Mutating a nanobody against a Paenibacillus DUF3221 protein

The target was a DUF3221 domain-containing protein from Paenibacillus.

Target sequence: MSKIMMWLFVLLAWIAGPPSPDRAAEERWDVKEGYVVAKEDGRVLAVRDKVPDRHTPLNRILEEAMPNAIWLTVSPADYHAVEIRDHIGISIPNGAINQSYPAQAAADVKKLNSP

Starting nanobody, numbered sequentially along the chain: QVQLQESGGGLVQPGGSLRLSCAASGFTFSDYWMYWVRQAPEKGLEWVSTIFPSGSKAYYKDSVKGRFTVSRDNAKNTLYLQMNSLKPEDAAQYYCAKPRGPIPLGINLGGSGFYRGQGTQVTVSS

Predicted starting complex, target first:
Amino acid sequence: MSKIMMWLFVLLAWIAGPPSPDRAAEERWDVKEGYVVAKEDGRVLAVRDKVPDRHTPLNRILEEAMPNAIWLTVSPADYHAVEIRDHIGISIPNGAINQSYPAQAAADVKKLNSP
Amino acid sequence: QVQLQESGGGLVQPGGSLRLSCAASGFTFSDYWMYWVRQAPEKGLEWVSTIFPSGSKAYYKDSVKGRFTVSRDNAKNTLYLQMNSLKPEDAAQYYCAKPRGPIPLGINLGGSGFYRGQGTQVTVSS
């Protein structure tokens, strides 16, 4: 590598830098756990963070949770085993998530013993 | 009666631009999250974008982020999709969609839980 090529690599590295917006989103939800905020028609709506005020309207919850909300299509047994405001464990086969807002996936869920 | 009418599709070359419109009637448009979805031949429906009832925030599928812009004019009951830097993989029938259920459950891409119009065809070819 010539000195000129070495300077060009260093300059490109500085220009490209770490992707700041993507790095700032390092709290991205892995969808391994969440909190139930709604249930409908065999689906469970989960968000990443606990909603502290139990009276917050669902529209506001989804606005503030963005982008961290997902509809989970679950078995009837799982559907009946979880309640609104439960902390749940989530397992998504092959990580197969349909991107949207809220996102959508088939999943197994279970209630977690936790505050 | 909920009605959605998409328009503005057409044939463009790669790198070209189109602006889609969706005229909405039969509901209080400004109360609803609105969606753009698309369907290529022999493929399922694919989410493209979501916009808040007020129009203040929008979200995009990763592959269109930075190229597509959704907007709405609540005074005209109209949803828009500005598509720039179009690619062959963007070719599809484009639909605007309204959630059917209580606010704000979104749409179920695998089911029939939303309203959509007849769509407008976007074709990208060299």
């Amino acid at each position: 590598m010539s000195k000129i090529m070495m300077w060009l690599f260093v300059l490109l590295a500085w220009i490209a830098g770490p992707p700041s917006p993507d790095r700032a989103a390092e709290e991205r939800w892995d969808v391994k756990e969440g909190y139930v905020v709604a249930k409908e028609d065999g689906r469970v709506l989960a968000v990443r963070d606990k909603v502290p005020d139990r009276h917050t309207p669902l529209n506001r919850i989804l606005e503030e949770a963005m982008p961290n909300a997902i509809w989970l299509t679950v078995s009837p047994a799982d559907y009946h085993a979880v309640e609104i405001r439960d902390h749940i464990g989530i397992s998504i086969p092959n990580g197969a998530i349909n991107q949207s807002y809220p996102a959508q996936a088939a999943a197994d869920v279970k209630k977690l013993n936790s505050p | 009666q909920v009605q959605l009418q998409e328009s503005g599709g057409g044939l463009v070359q790669p790198g070209g631009s189109l602006r889609l419109s969706c005229a909405a009637s039969g509901f209080t448009f400004s109360d609803y999250w609105m969606y753009w979805v698309r369907q290529a031949p022999e493929k399922g429906l694919e989410w493209v974008s979501t916009i808040f009832p007020s129009g203040s925030k929008a979200y995009y599928k990763d592959s269109v982020k930075g190229r597509f812009t959704v907007s709405r004019d609540n005074a005209k009951n109209t949803l828009y999709l500005q598509m720039n830097s179009l690619k062959p993989e963007d070719a599809a029938q484009y639909y605007c969609a309204k959630p059917r259920g209580p606010i704000p459950l979104g749409i179920n891409l695998g089911g029939s839980g939303f309203y959509r119009g007849q769509g407008t065809q976007v074709t990208v070819s060299s």

No experiment stands behind the structures or binding outcomes described here; all are computed predictions.

1. The first mutation was F52N, in the binder's CDR2, where the phenylalanine had rested against target E63 and M66. Given F52N, the model expected improved binding, and the mutant became the running best. N52 gave up M66 but hydrogen-bonded to E63, while binder K57 settled against both. An amide that can donate a hydrogen bond probably suited the glutamate better than an aromatic ring did.

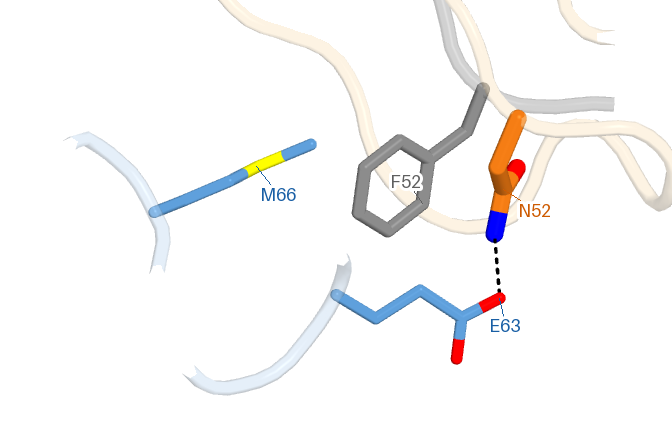
F52N beside target E63 and M66, with the old side chain in gray, the new one in orange and target residues in blue. These views use one predicted model apiece and draw its polar contacts as dashes; the text counts only contacts that most of the models share.

2. G106S replaced a CDR3 glycine that only grazed target W71, S100, P102 and Q104. This mutant looked like an improvement in the prediction, and it was carried forward. The serine made no consistent contact with the target in this structure, so the contacts did not explain the gain.

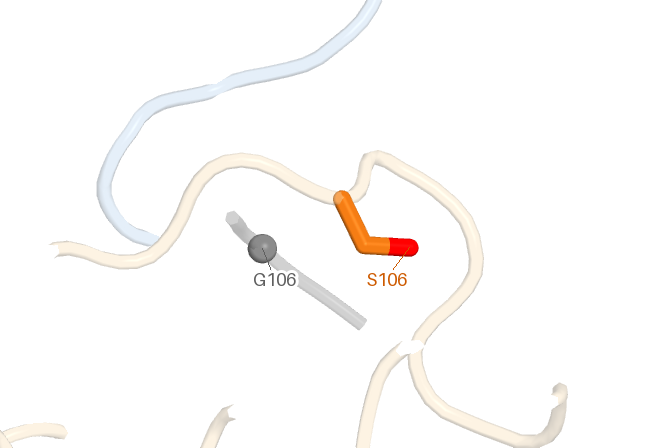
G106S, with the old binder laid onto the new pose and no target residue near enough to draw.

3. N52F, R100P, L105F and S112G came together. Binder N52 had touched target E63 and binder L105 had touched target W71, while R100 and S112 had no regular partners. Against the running best, predicted binding was far worse. F52 regained target M66 and F105 made a backbone hydrogen bond to W71, but binder K57 and P104 lost hydrogen bonds and binder W33 left M66. Undoing the first mutation plausibly contributed, though its share could not be separated.

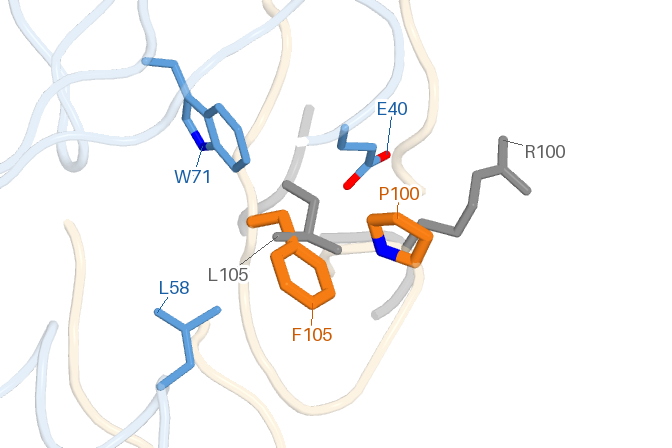
L105F and R100P, with target E40, L58 and W71.

4. The next mutant combined Y59L, R100P, I103T and L105P. Y59 had lain against target M66, P67 and Y101, I103 against target L58, and L105 against target W71; R100 had no stable contact. Modelled engagement of the target strengthened, and all four mutations entered the running best. L59 kept P67 and Y101, and T103 hydrogen-bonded to target N59. P105 met target L62 and P102, with a backbone hydrogen bond to W71, while P100 remained without a partner. Binder P104 traded its bond to W71 and its contact with target P102 for packing against L58 and W71. A stiffer loop with a new polar anchor may have helped, but no single mutation could be credited.

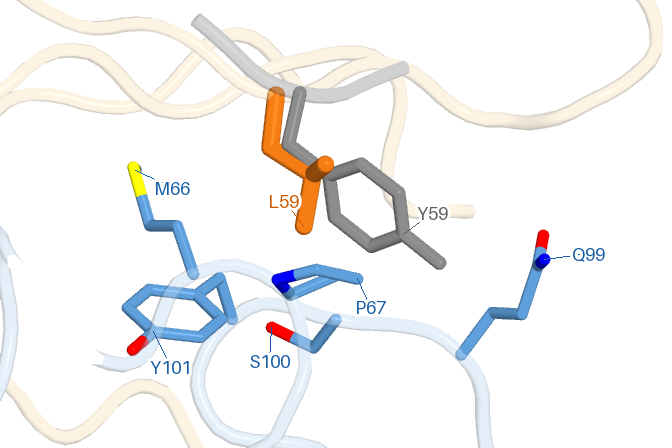
Y59L, with target M66, P67, Q99, S100 and Y101.

5. W33F, K57R, T103L and P105L altered all three CDRs. W33 had hydrogen-bonded to target N59 and covered target L62, E63, M66 and Y101, and K57 had held the E63 backbone. T103 had bonded to N59, and P105 had contacted target L62, W71 and P102. Given these mutations, the model expected greatly diminished binding. F33 reached only E63 and Y101, and both hydrogen bonds to N59 disappeared, as did binder N52's bond to E63. R57 moved to the backbone of target E64 and M66, and both leucines leaned on target L58. The new contacts apparently could not replace the lost polar network.

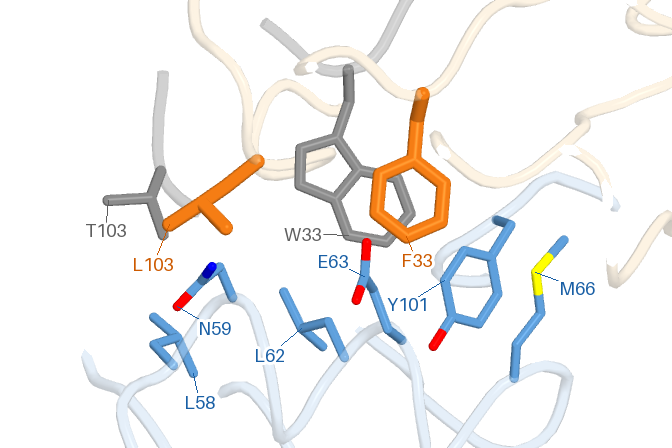
W33F and T103L, with target L58, N59, L62, E63, M66 and Y101.

6. S106W replaced a serine that, in the running best, hydrogen-bonded to target R43 and touched target W71. The mutant looked like a step backward in the model. The tryptophan spread over target R43, W71, T73 and Q104 but lacked the hydrogen bond, and binder W33 and P104 both lost packing. Its bulk probably nudged the neighbouring contacts out of place.

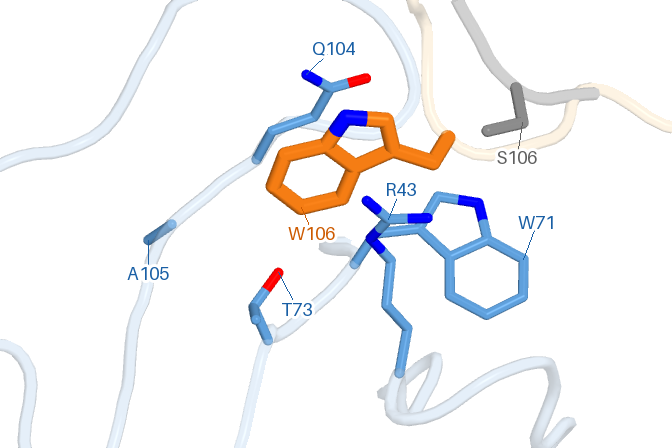
S106W, with target R43, W71, T73, Q104 and A105.

7. W33Y, Y35M, N52R and P102Y were made together. W33, Y35 and N52 had hydrogen-bonded to the target's N59, Y101 backbone and E63, respectively, while binder P102 only brushed N59. Relative to the running best, the prediction was far worse. The model could not place the binder reliably, so there were no new contacts to read. Replacing three hydrogen-bonding side chains at once was a plausible cause.

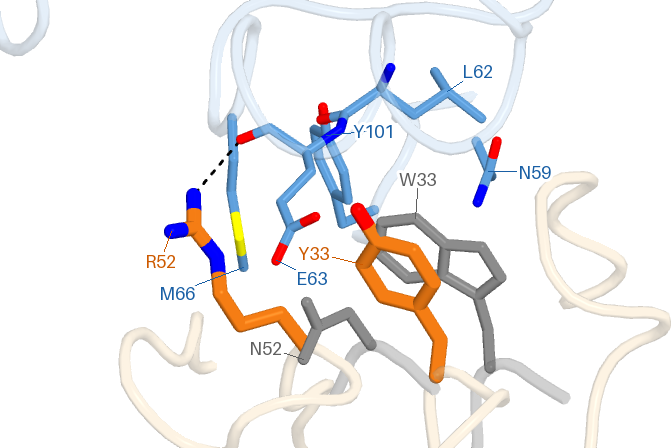
W33Y and N52R, with target N59, L62, E63, M66 and Y101.

8. T103W exchanged the CDR3 threonine that hydrogen-bonded to target N59. Predicted engagement of the target waned. W103 lay against target L58 instead, while binder P104 lost L58 and binder W33 no longer packed against N59. The large ring seemed to have sacrificed a hydrogen bond to occupy surface that its neighbour had already covered.

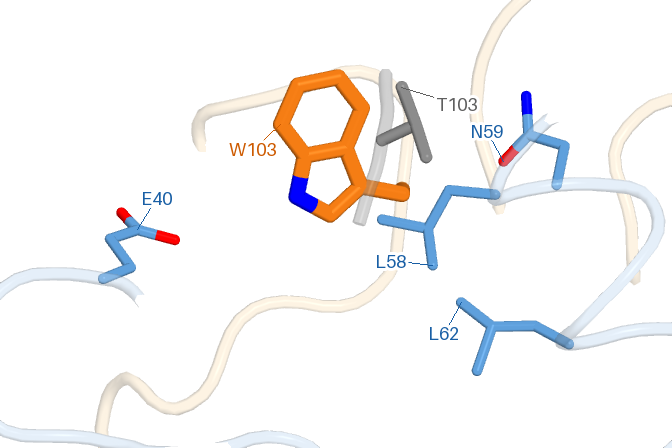
T103W, with the old binder laid onto the new pose, beside target E40, L58, N59 and L62.

9. L59Y came with T103G, S106G and N108G. On the target, L59 had touched P67 and Y101, T103 and S106 had bonded to N59 and R43, and N108 had skimmed Q104. With these changes, the model expected much weaker binding. Y59 added target M66, and G106 and G108 made backbone hydrogen bonds to target W71 and Q104. However, the threonine and serine bonds were gone, along with binder I107's backbone bond to Q104. Three extra glycines may also have made CDR3 more costly to order.

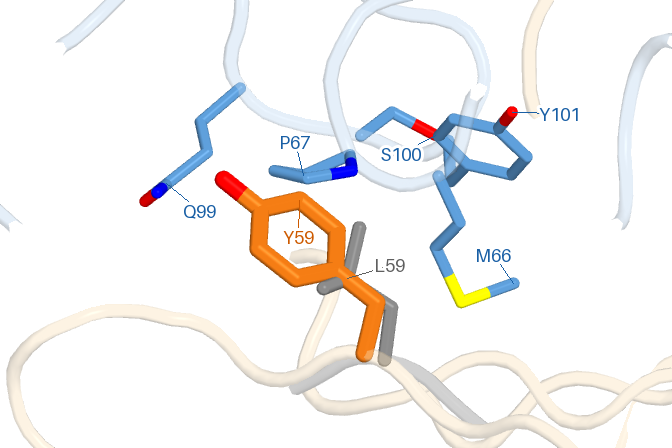
L59Y, with target M66, P67, Q99, S100 and Y101.

10. W33Y, K57Y, S106M and I107V followed. W33 had spanned the target from N59 to Y101, K57 had gripped target E63 and M66, S106 had bonded to target R43, and I107 had made a backbone bond to target Q104. Frankly, the modelled mutant looked like a long step backward. Y33 bonded to the E63 backbone and kept Y101, and Y57 lay against target R23, M66 and P67. M106 and V107 had little hold on anything, binder T103 lost N59, and binder K65 came near the like-charged target R28. Contacts thinned across CDR3, which likely accounted for part of the loss.

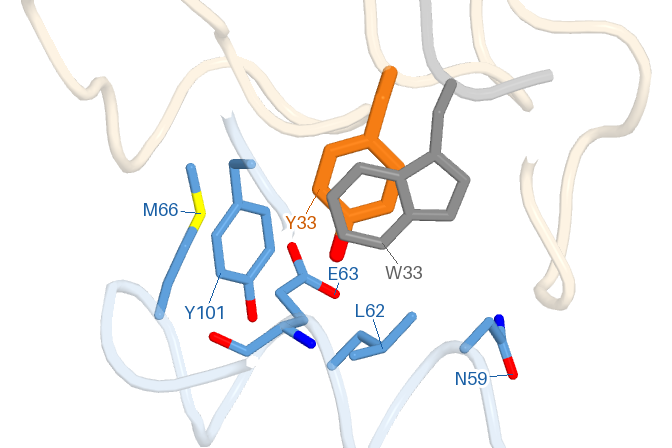
W33Y, with target N59, L62, E63, M66 and Y101.

11. This mutant carried N52H, A58V, L59K and P104T. N52 had bonded to target E63 and A58 had grazed target M66; L59 had rested on target P67 and Y101, and P104 on target L58 and W71. Computed binding fell far below that of the running best. H52 preserved the E63 bond, V58 stayed peripheral, and K59 swapped P67 for M66. T104 merely brushed target E40, and binder T103 lost its bond to target N59. Removing the proline's nonpolar packing was a reasonable suspect, though it was not tested alone.

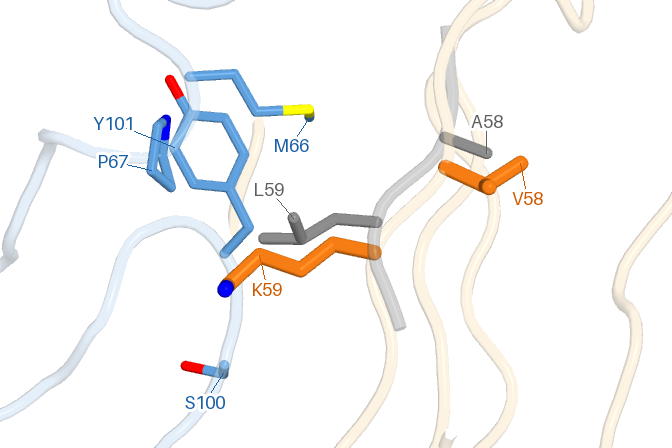
L59K and A58V, with target M66, P67, S100 and Y101.

12. L59H, T103P, P105G and N108D were combined. The old residues' target partners had been P67 and Y101 for L59, N59 for T103, L62, W71 and P102 for P105, and, faintly, Q104 for N108. Predicted engagement dropped sharply. The binder shifted on the target, with H59 against target M66 and P67 and none of the three new CDR3 residues in lasting contact. Binder P104 also lost its packing, suggesting that the altered backbone no longer presented the loop in a matching shape.

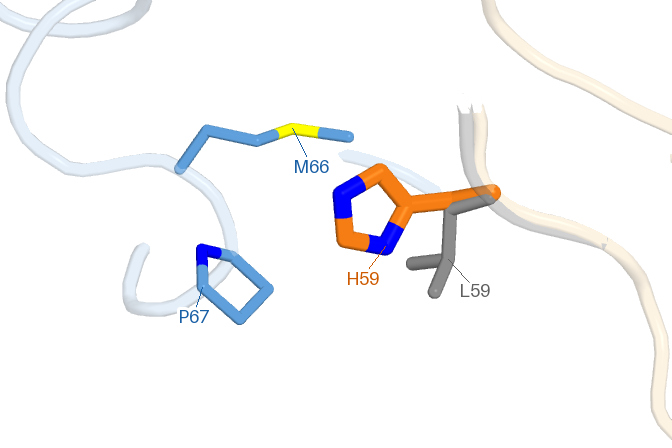
L59H, with the old binder laid onto the new pose, beside target M66 and P67.

13. N52Q added one methylene to the side chain that hydrogen-bonded to target E63. Given N52Q, the model expected diminished binding. Q52 bonded to the backbone of E63 and touched target M66, while binder K57 left E63 for the M66 backbone and binder W33 lost packing against target N59. Since the amide was retained, the extra reach was the likely problem.

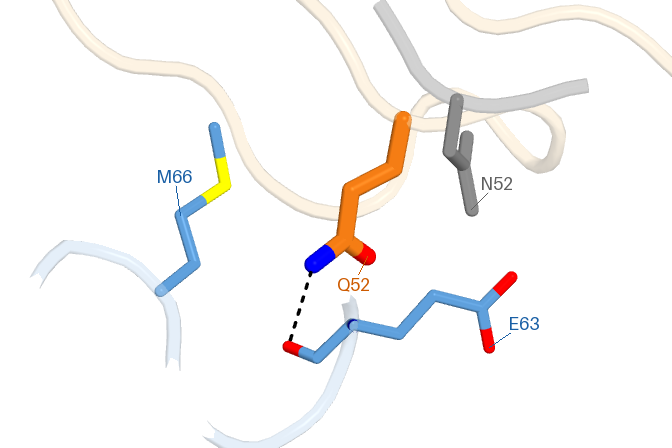
N52Q, with target E63 and M66.

14. W33L changed only the CDR1 tryptophan, which had bonded to target N59 and lain across target L62, E63, M66 and Y101. In the prediction, this looked like a major setback. Leucine scarcely reached M66, and binder N52 and K57 both lost their hydrogen bonds to E63, despite a few new contacts elsewhere. The indole probably served both as a broad contact surface and as a support for the CDR2 interactions beside it.

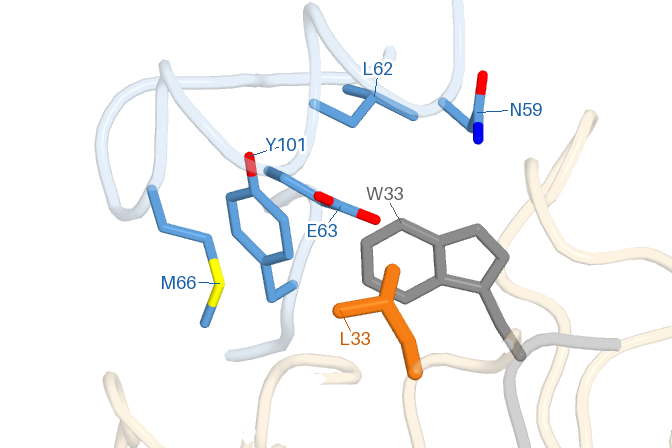
W33L, with target N59, L62, E63, M66 and Y101.

15. Y35M, N52Y, P53A and P105N were introduced together. Y35 had bonded to the backbone of target Y101 and N52 to target E63; P53 had lightly touched target N59 and E63, and P105 had contacted target L62, W71 and P102. Compared with the running best, predicted binding was far worse. No trustworthy pose emerged, so contacts could not explain the result. Both mutants containing Y35M ended this way, but both also put a large residue at binder position 52.

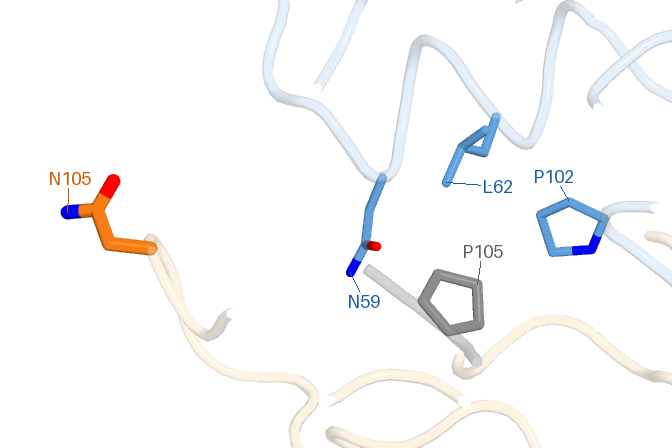
P105N, with the mutant laid onto the earlier design's pose, beside target N59, L62 and P102.

The overall best was mutant 4, carrying F52N, Y59L, R100P, I103T, L105P and G106S relative to the start. It was predicted to bind far better than the starting nanobody, with a confidently modelled interface.

Final sequence: QVQLQESGGGLVQPGGSLRLSCAASGFTFSDYWMYWVRQAPEKGLEWVSTINPSGSKALYKDSVKGRFTVSRDNAKNTLYLQMNSLKPEDAAQYYCAKPPGPTPPSINLGGSGFYRGQGTQVTVSS

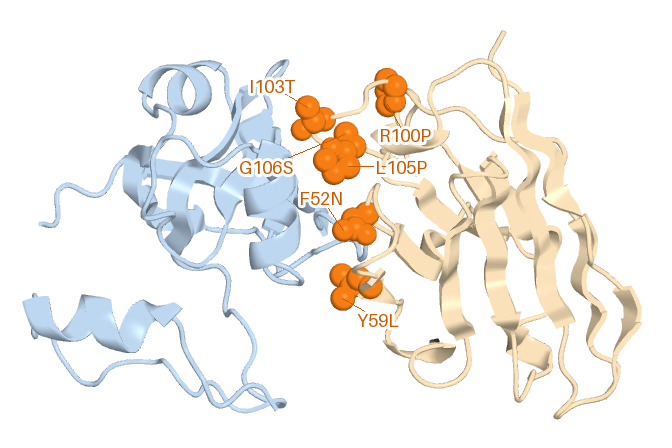
The whole final complex, with the target in pale blue, the binder in pale orange and side chains that differ from the start as orange spheres.

The predictions favored a binder that combined broad packing with well-placed hydrogen bonds along the target's helical N59, L62 and E63. That meant tryptophan at binder position 33 and a short amide at 52, where asparagine outperformed both phenylalanine and glutamine, with binder K57 holding the E63 backbone. Alongside them, binder Y35, W47, T50 and L59 covered the target loop from Q99 to Y101, although none was tested alone.

In CDR3, the predictions favored small hydroxyl side chains at 103 and 106, facing target N59 and R43. Between them, prolines at 104 and 105 met the nonpolar surface of target L58, L62, W71 and P102, and binder I107 added a backbone bond to target Q104; the evidence for those three positions came only from combined mutations. The predictions argued against shrinking binder W33, lengthening N52 or putting tryptophan at 103 or 106, and, less directly, against loosening CDR3 with glycines.